# A nanobody against a DUF4367 domain

A face built largely from β-strands poses a problem of mixed chemistry. On this DUF4367 domain-containing protein from a Candidatus Aenigmatarchaeota archaeon, aromatic and aliphatic side chains lie among serines and charged groups. A binder must cover the former without stranding the latter, which give up water when buried.

Target: MYYRINKLCGREDYSVKFNGKIDSKIVNKILEVLKDFEVKSKSSDSIWLQKGDKRIFVFFYGEILFTNFTKDEVTSIVNSIVG

Starting nanobody: QVQLVESGGGLVQAGDSLRLSCAASGRTSSLFAMGWFRQALGKEREFVAVILWKFGYPYYTDSVKGRFTISRDNAKNTVYLQMNSLKPEDTAVYYCARADRPTVSLAYSPDIYDYWGQGTQVTVSS

Folding the sequences together gives this model.
Amino acid sequence: MYYRINKLCGREDYSVKFNGKIDSKIVNKILEVLKDFEVKSKSSDSIWLQKGDKRIFVFFYGEILFTNFTKDEVTSIVNSIVG
Amino acid sequence: QVQLVESGGGLVQAGDSLRLSCAASGRTSSLFAMGWFRQALGKEREFVAVILWKFGYPYYTDSVKGRFTISRDNAKNTVYLQMNSLKPEDTAVYYCARADRPTVSLAYSPDIYDYWGQGTQVTVSS
């Protein structure tokens, strides 16, 4: 699965766009990799994970928003998910 | 049919504040993001701020960060732009925009926005 990391304007926020949808197998892997994050919200199309001031929004259409992360942290997490 | 109605523009002096509002009518089931763009005379329309609707998460262009705050009232389907410490370079027509296509990485681009308001003039005199 291929992905692109995009830095978002003005902060240490990154969008990771995948070449396909985030299906249930990938969601389960995300939750395993990020088991130290709290699930703040879960719906049919997205999940909000949070740990302190770090937020992760997983959009099942194929995009993950990382807020208050460094690029190295984002890269490490995504490589663990799809790796 | 989605319609966007802006209000709150005007003529103010540098250092003043203004609050813009934009009410959306119509179906909201596909609403992904709402935001503000601005266009100064002789310039291209530029991104100002956006709020991702589902989670209420905001993004700003660098020149307004710390001075402008985007917020939403989910019950009224309304987005607000609180503009503090206004500068003459903030003078522009401000447009409300709504995106029904799900994309975070392109939310800074006017091209992904499906609906636009008529614009409201903000003029900041020195």
């Amino acid at each position: 699965m291929y992905y692109r990391i995009n830095k978002l304007c003005g902060r240490e926020d990154y969008s990771v766009k995948f070449n396909g949808k985030i299906d249930s197998k990938i969601v389960n892997k995300i939750l395993e990799v990020l088991k130290d994050f709290e699930v703040k919200s879960k719906s049919s199309d997205s999940i909000w994970l949070q740990k302190g001031d770090k937020r992760i929004f997983v959009f099942f259409y194929g995009e993950i928003l990382f807020t208050n992360f460094t690029k190295d942290e984002v890269t490490s997490i995504v490589n663990s998910i799809v790796g | 049919q989605v319609q966007l109605v802006e209000s709150g523009g005007g003529l103010v002096q540098a250092g003043d504040s203004l609050r813009l509002s934009c009410a959306a009518s119509g179906r909201t089931s596909s609403l992904f993001a709402m935001g503000w763009f601005r266009q100064a005379l002789g310039k291209e329309r530029e991104f100002v701020a956006v709020i991702l609707w589902k989670f209420g998460y905001p993004y700003y262009t660098d020149s307004v960060k710390g001075r402008f705050t985007i917020s939403r009232d989910n019950a009224k389907n309304t987005v607000y732009l609180q503009m503090n410490s206004l500068k003459p370079e903030d003078t522009a027509v401000y447009y409300c925009a709504r995106a029904d296509r799900p994309t975070v990485s392109l939310a800074y681009s006017p091209d992904i926005y499906d609906y636009w308001g008529q614009g409201t003039q903000v003029t900041v005199s020195s």

All structures and binding outcomes here come from computation, not measurement. Numbering is sequential along each chain, not by antibody convention. Each step modifies the running best and is compared with it.

## Step 1: F32Y

Binder F32, in CDR1, rests against target F59. Adding a hydroxyl is predicted to be damaging. The tyrosine makes no lasting contact, perhaps because its polar tip suits this nonpolar spot poorly.

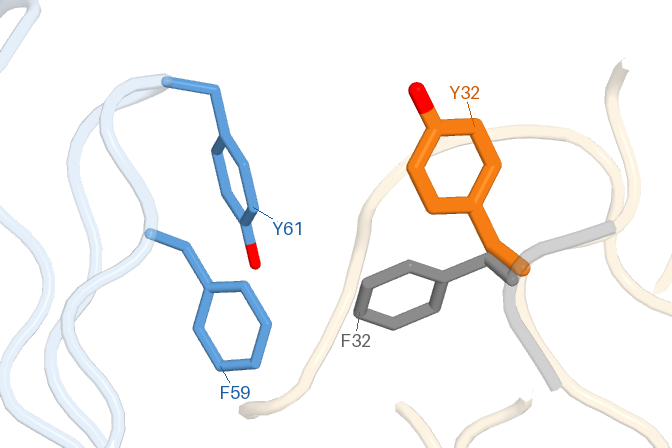
F32Y beside target F59 and Y61, with the old side chain gray, the new orange and the target blue. Dashes in these pictures mark polar contacts in a single prediction; a bond that most other predictions lack is treated as absent in the text.

## Step 2: Y108F

In CDR3, binder Y108 lies against target L8 and C9, hydrogen-bonding to the C9 backbone. Computed binding goes up, and Y108F enters the running best. Phenylalanine keeps the packing, while binder Y59 gains a hydrogen bond to target D13. The lost bond may not have repaid the cost of burying a hydroxyl.

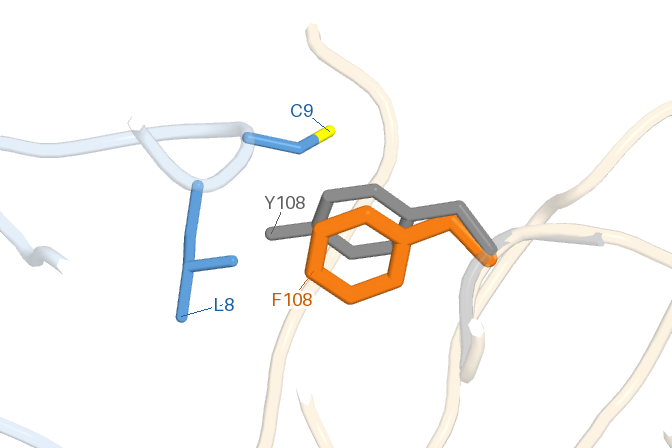
Y108F with target L8 and C9.

## Step 3: S30G+F108G

Binder S30 has no stable contact, whereas F108 covers target L8 and C9. The pair is predicted to be damaging. G108 loses that packing, G30 grazes target D45, and binder L31 takes over from F32 against target F59 and Y61. Removing the ring is a plausible cause, though not isolated.

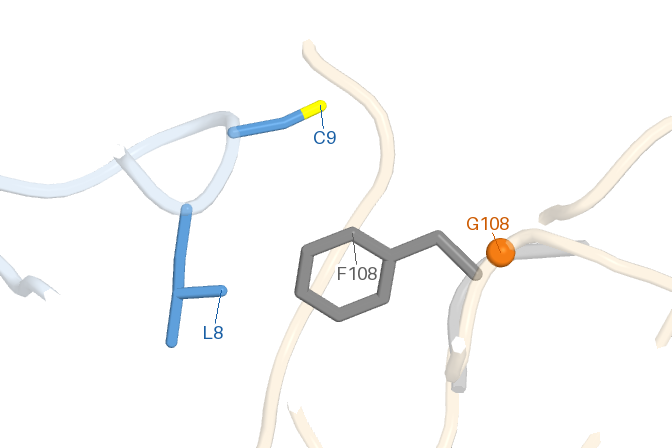
F108G with target L8 and C9.

## Step 4: V104T

Binder V104 nestles among target F59, E63 and L65, with backbone hydrogen bonds to the target. Computed binding goes down sharply, and the complex can no longer be modelled reliably. Threonine is nearly valine's shape, so the likely fault is a hydroxyl in a hydrophobic niche.

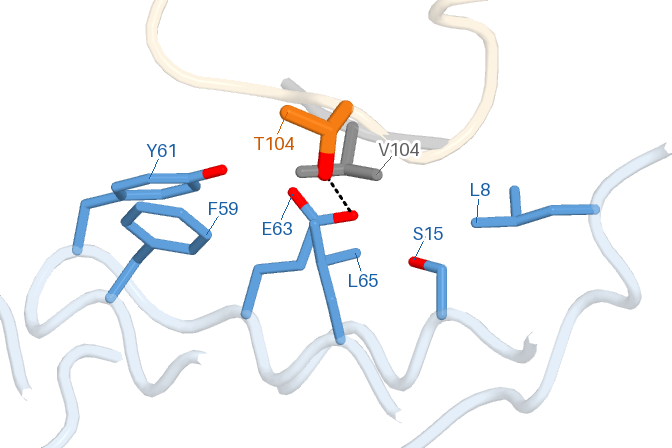
V104T amid target L8, S15, F59, Y61, E63 and L65.

## Step 5: P102V

Binder P102, in CDR3, leans on target Y61. Valine is predicted to be severely damaging. It still touches Y61, but binder F32 loses target F59 and Y61. Branching close to the backbone may disturb how the loops fit together.

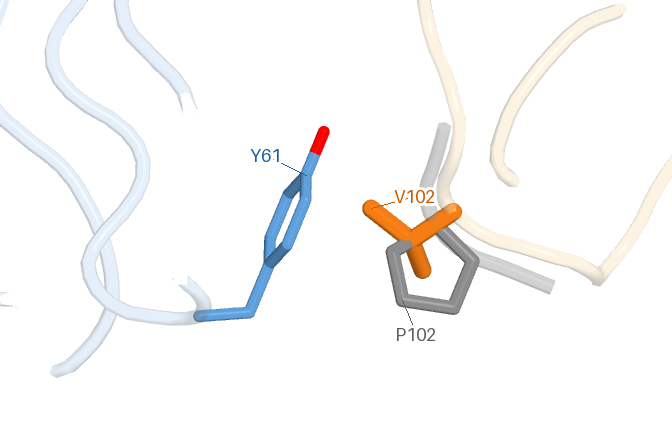
P102V beside target Y61.

## Step 6: S105H+F108V

Binder S105 touches target N6 and hydrogen-bonds to E63, while binder F108 covers target L8 and C9. Together the replacements are predicted to be tolerated, without gain, and neither is kept. H105 preserves the serine's contacts and reaches target K17, but V108 only brushes C9. Gains and losses may cancel.

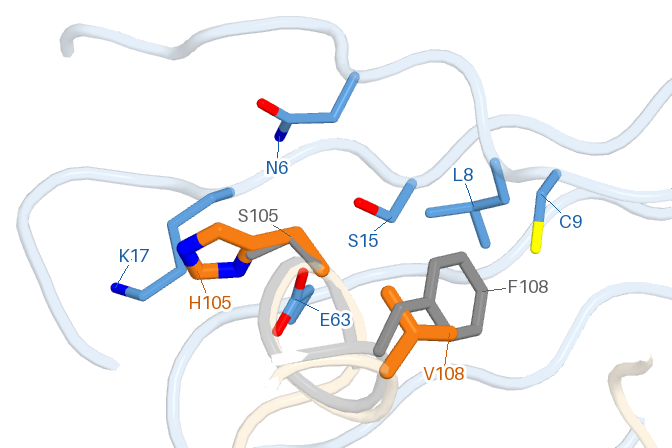
S105H+F108V with target N6, L8, C9, S15, K17 and E63.

## Step 7: F108L+D111E

The binder's F108 ring meets target L8 and C9; binder D111 has no regular partner. Computed binding hardly moves, so the running best stands. L108 retains C9 and E111 stays unengaged, suggesting that a smaller hydrophobe can serve at 108.

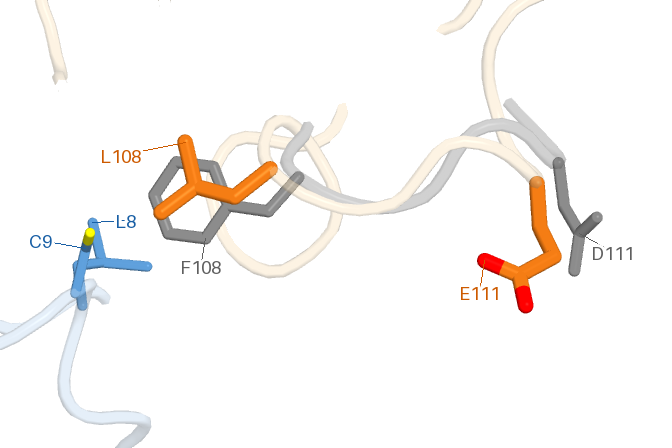
F108L+D111E with target L8 and C9.

## Step 8: F32A

In the running best, binder F32 contacts target F59 and Y61. With alanine, computed binding goes down steeply. Both contacts vanish, presumably because a methyl group cannot fill the ring's space.

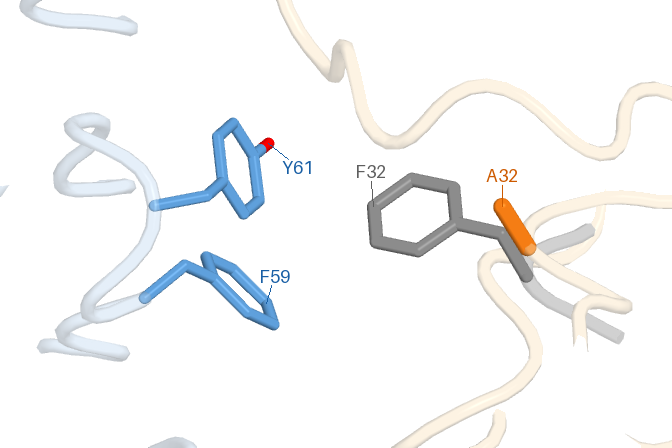
F32A beside target F59 and Y61.

## Step 9: F55T

Binder F55, in CDR2, sits among target S46, W48, F57 and F59. The replacement is predicted to be highly damaging, leaving the nanobody's placement uncertain. A small polar side chain probably cannot cover this aromatic cluster.

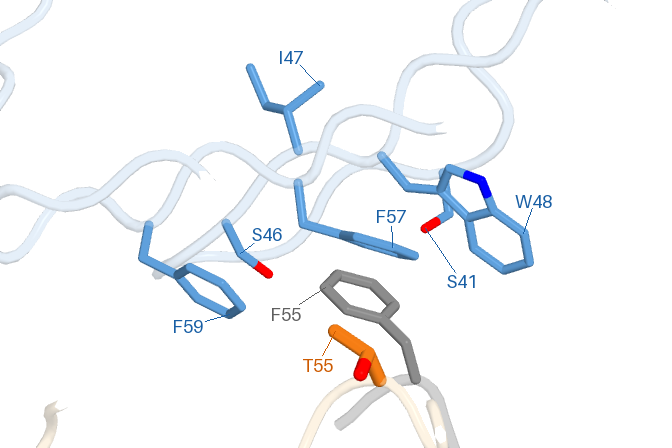
F55T amid target S41, S46, I47, W48, F57 and F59.

## Step 10: Y57T

Binder Y57 lies along target R11, F57 and T67 and hydrogen-bonds to D13. Computed binding goes down by a wide margin. Threonine merely skims target F57, and binder F32 loses its contacts too. A hydroxyl without the ring's reach and area appears insufficient.

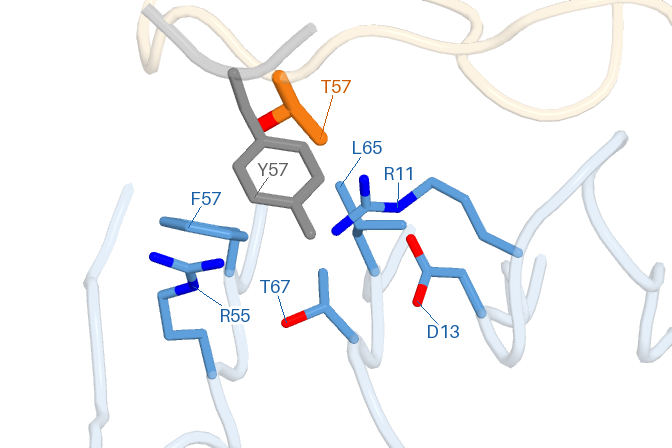
Y57T with target R11, D13, R55, F57, L65 and T67.

## Step 11: Y59F

Binder Y59, also in CDR2, contacts target L8, D13 and L65, hydrogen-bonding to D13. Removing its hydroxyl is predicted to be damaging. The packing survives, but the bond goes, as do neighboring contacts with target R11. This hydroxyl probably earns its place by pairing with a carboxylate.

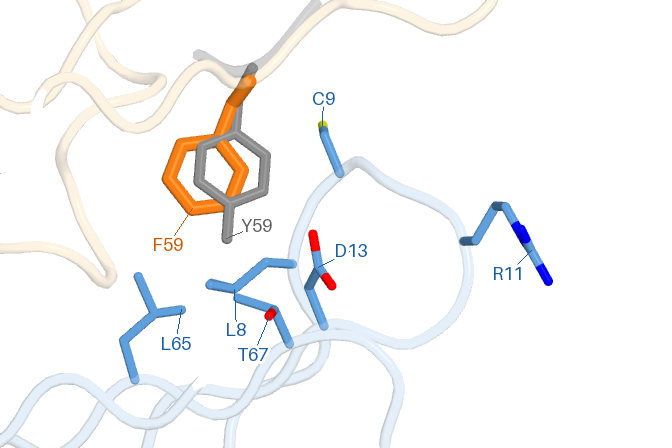
Binder Y59F with target L8, C9, R11, D13, L65 and T67.

## Step 12: K54Q+T103H

Binder K54 forms a salt bridge with target D45 and a hydrogen bond to S43; binder T103 grazes target Y61 and E63. Computed binding goes down. Q54 keeps only glancing contacts, while H103 meets target K17. Losing the charge pair is a likely cause, but histidine may contribute.

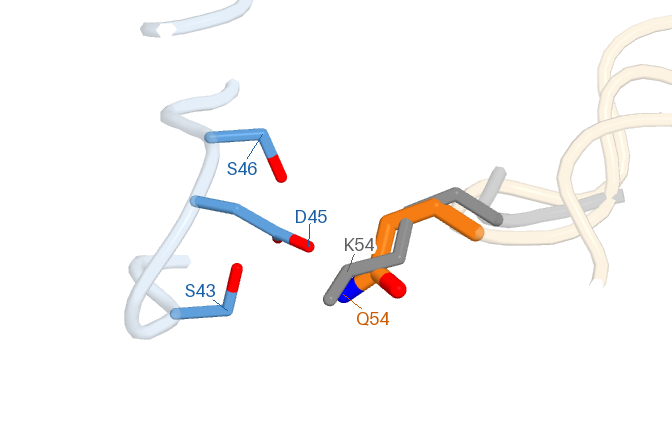
K54Q with target S43, D45 and S46.

## Step 13: S105A+L106G

Binder S105 touches target N6 and bonds to E63 through both side chain and backbone; binder L106 has no settled contact. The pair is predicted to be advantageous and joins the running best. A105 keeps N6 and the backbone bond, so the hydroxyl seems dispensable. G106 stays unengaged, and the contacts explain neither the gain nor which replacement supplies it.

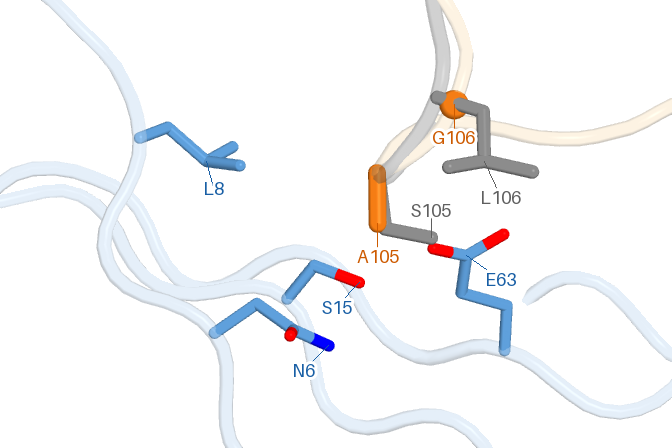
S105A+L106G with target N6, L8, S15 and E63.

## Step 14: T103I

Binder T103 lies at the fringe of target Y61 and E63. Isoleucine is predicted to be damaging. Its contacts are equally faint and offer no explanation, though added hydrophobic surface may simply stay exposed.

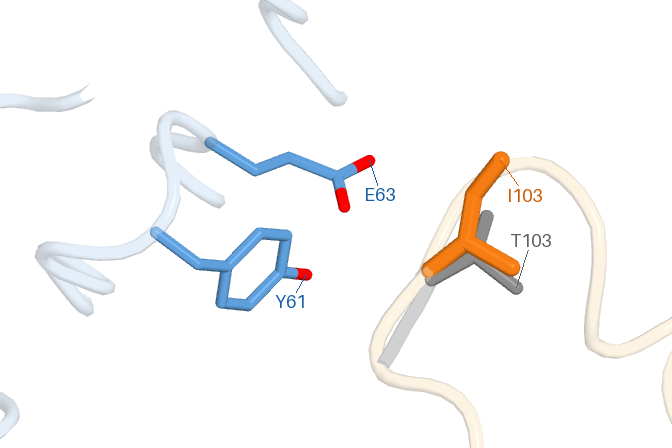
T103I beside target Y61 and E63.

## Step 15: Y59L+T103S

Binder Y59 spans target L8, D13 and L65, while binder T103 brushes target Y61 and E63. With both replaced, computed binding goes down. S103 behaves much like threonine, but L59 retains only a light touch on D13. Losing tyrosine's packing and hydrogen bond is the likelier cause, consistent with Y59F.

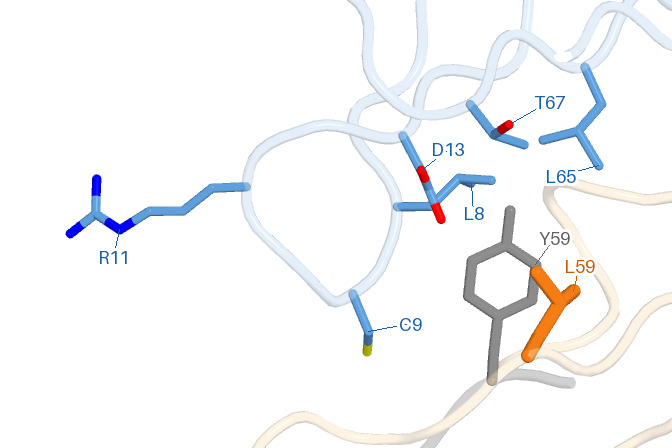
Y59L with target L8, C9, R11, D13, L65 and T67.

## Step 16: S29F+T103N

Binder S29 has no consistent partner, and T103 only skirts target Y61 and E63. This combination is predicted to be tolerated, with no advantage, and is not kept. F29 remains unengaged. N103 hydrogen-bonds to target K17, perhaps offset by binder F32 losing target Y61.

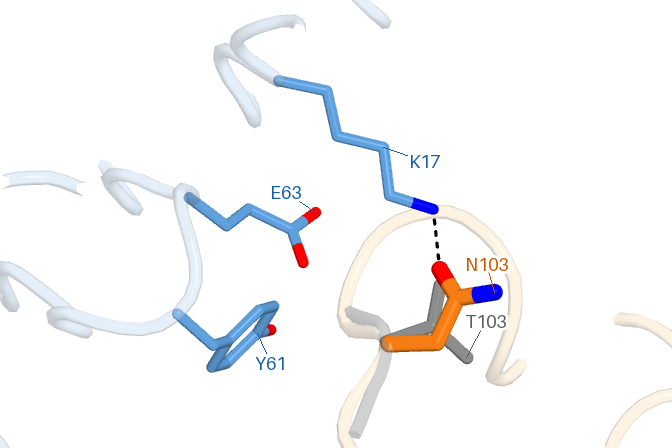
T103N with target K17, Y61 and E63.

## Step 17: L52I

Binder L52, in CDR2, lightly touches target L65. Computed binding is essentially unchanged, and leucine stays. Isoleucine grazes target F59 instead, apparently trading one marginal contact for another.

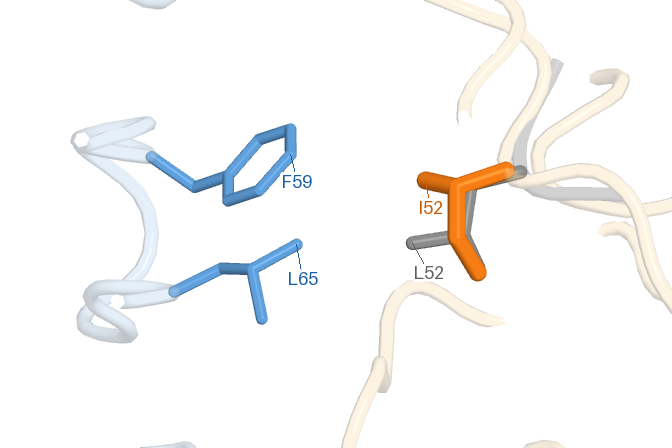
L52I with target F59 and L65.

## Step 18: P102L

Binder P102 rests on target Y61. Leucine is predicted to be advantageous and is carried forward. It contacts target F59 and Y61 and hydrogen-bonds to Y61 through its backbone. Binder L31 takes over F32's contacts and also meets target D45. Valine likewise frees a backbone NH, so leucine's longer reach and more distant branch probably make the difference.

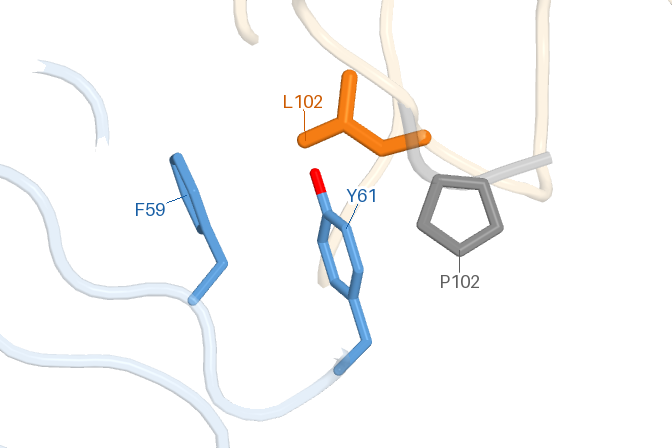
P102L with target F59 and Y61.

## What this target wants

The best design carries P102L+S105A+L106G+Y108F. Its computed binding is far above that of the start, and its interface is modelled with confidence.

Final nanobody: QVQLVESGGGLVQAGDSLRLSCAASGRTSSLFAMGWFRQALGKEREFVAVILWKFGYPYYTDSVKGRFTISRDNAKNTVYLQMNSLKPEDTAVYYCARADRLTVAGAFSPDIYDYWGQGTQVTVSS

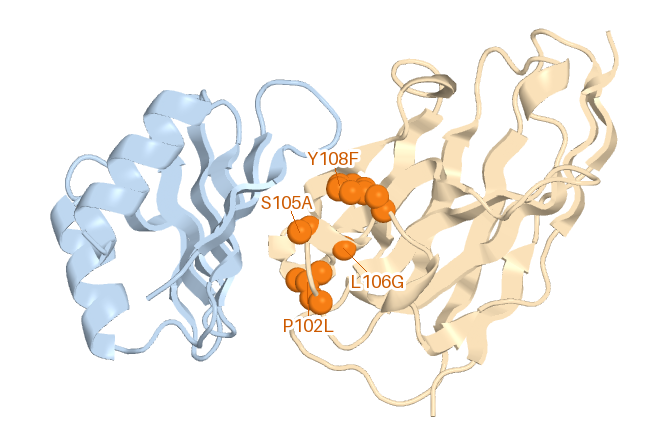
The final complex, with the target pale blue, the binder pale orange and side chains that differ from the start as orange spheres.

The predictions favor a nonpolar core: binder F55 against target W48, F57 and F59, binder V104 between target F59 and L65, and binder L102 over target F59 and Y61. Threonine at binder 55 or 104 and valine at 102 are best avoided. At binder 32, phenylalanine beats tyrosine and alanine, although that comparison precedes L31 taking over its contacts in the final design.

Around this core, the predictions favor polar groups with well-placed partners: binder tyrosines 57 and 59 bonded to target D13, and probably binder K54 paired with target D45. Beside target L8 and C9, binder 108 prefers phenylalanine to tyrosine; leucine and valine are tolerated in paired replacements. Alanine and glycine at binder 105 and 106 are favored together, preserving a backbone bond to target E63, while isoleucine at the peripheral 103 is disfavored.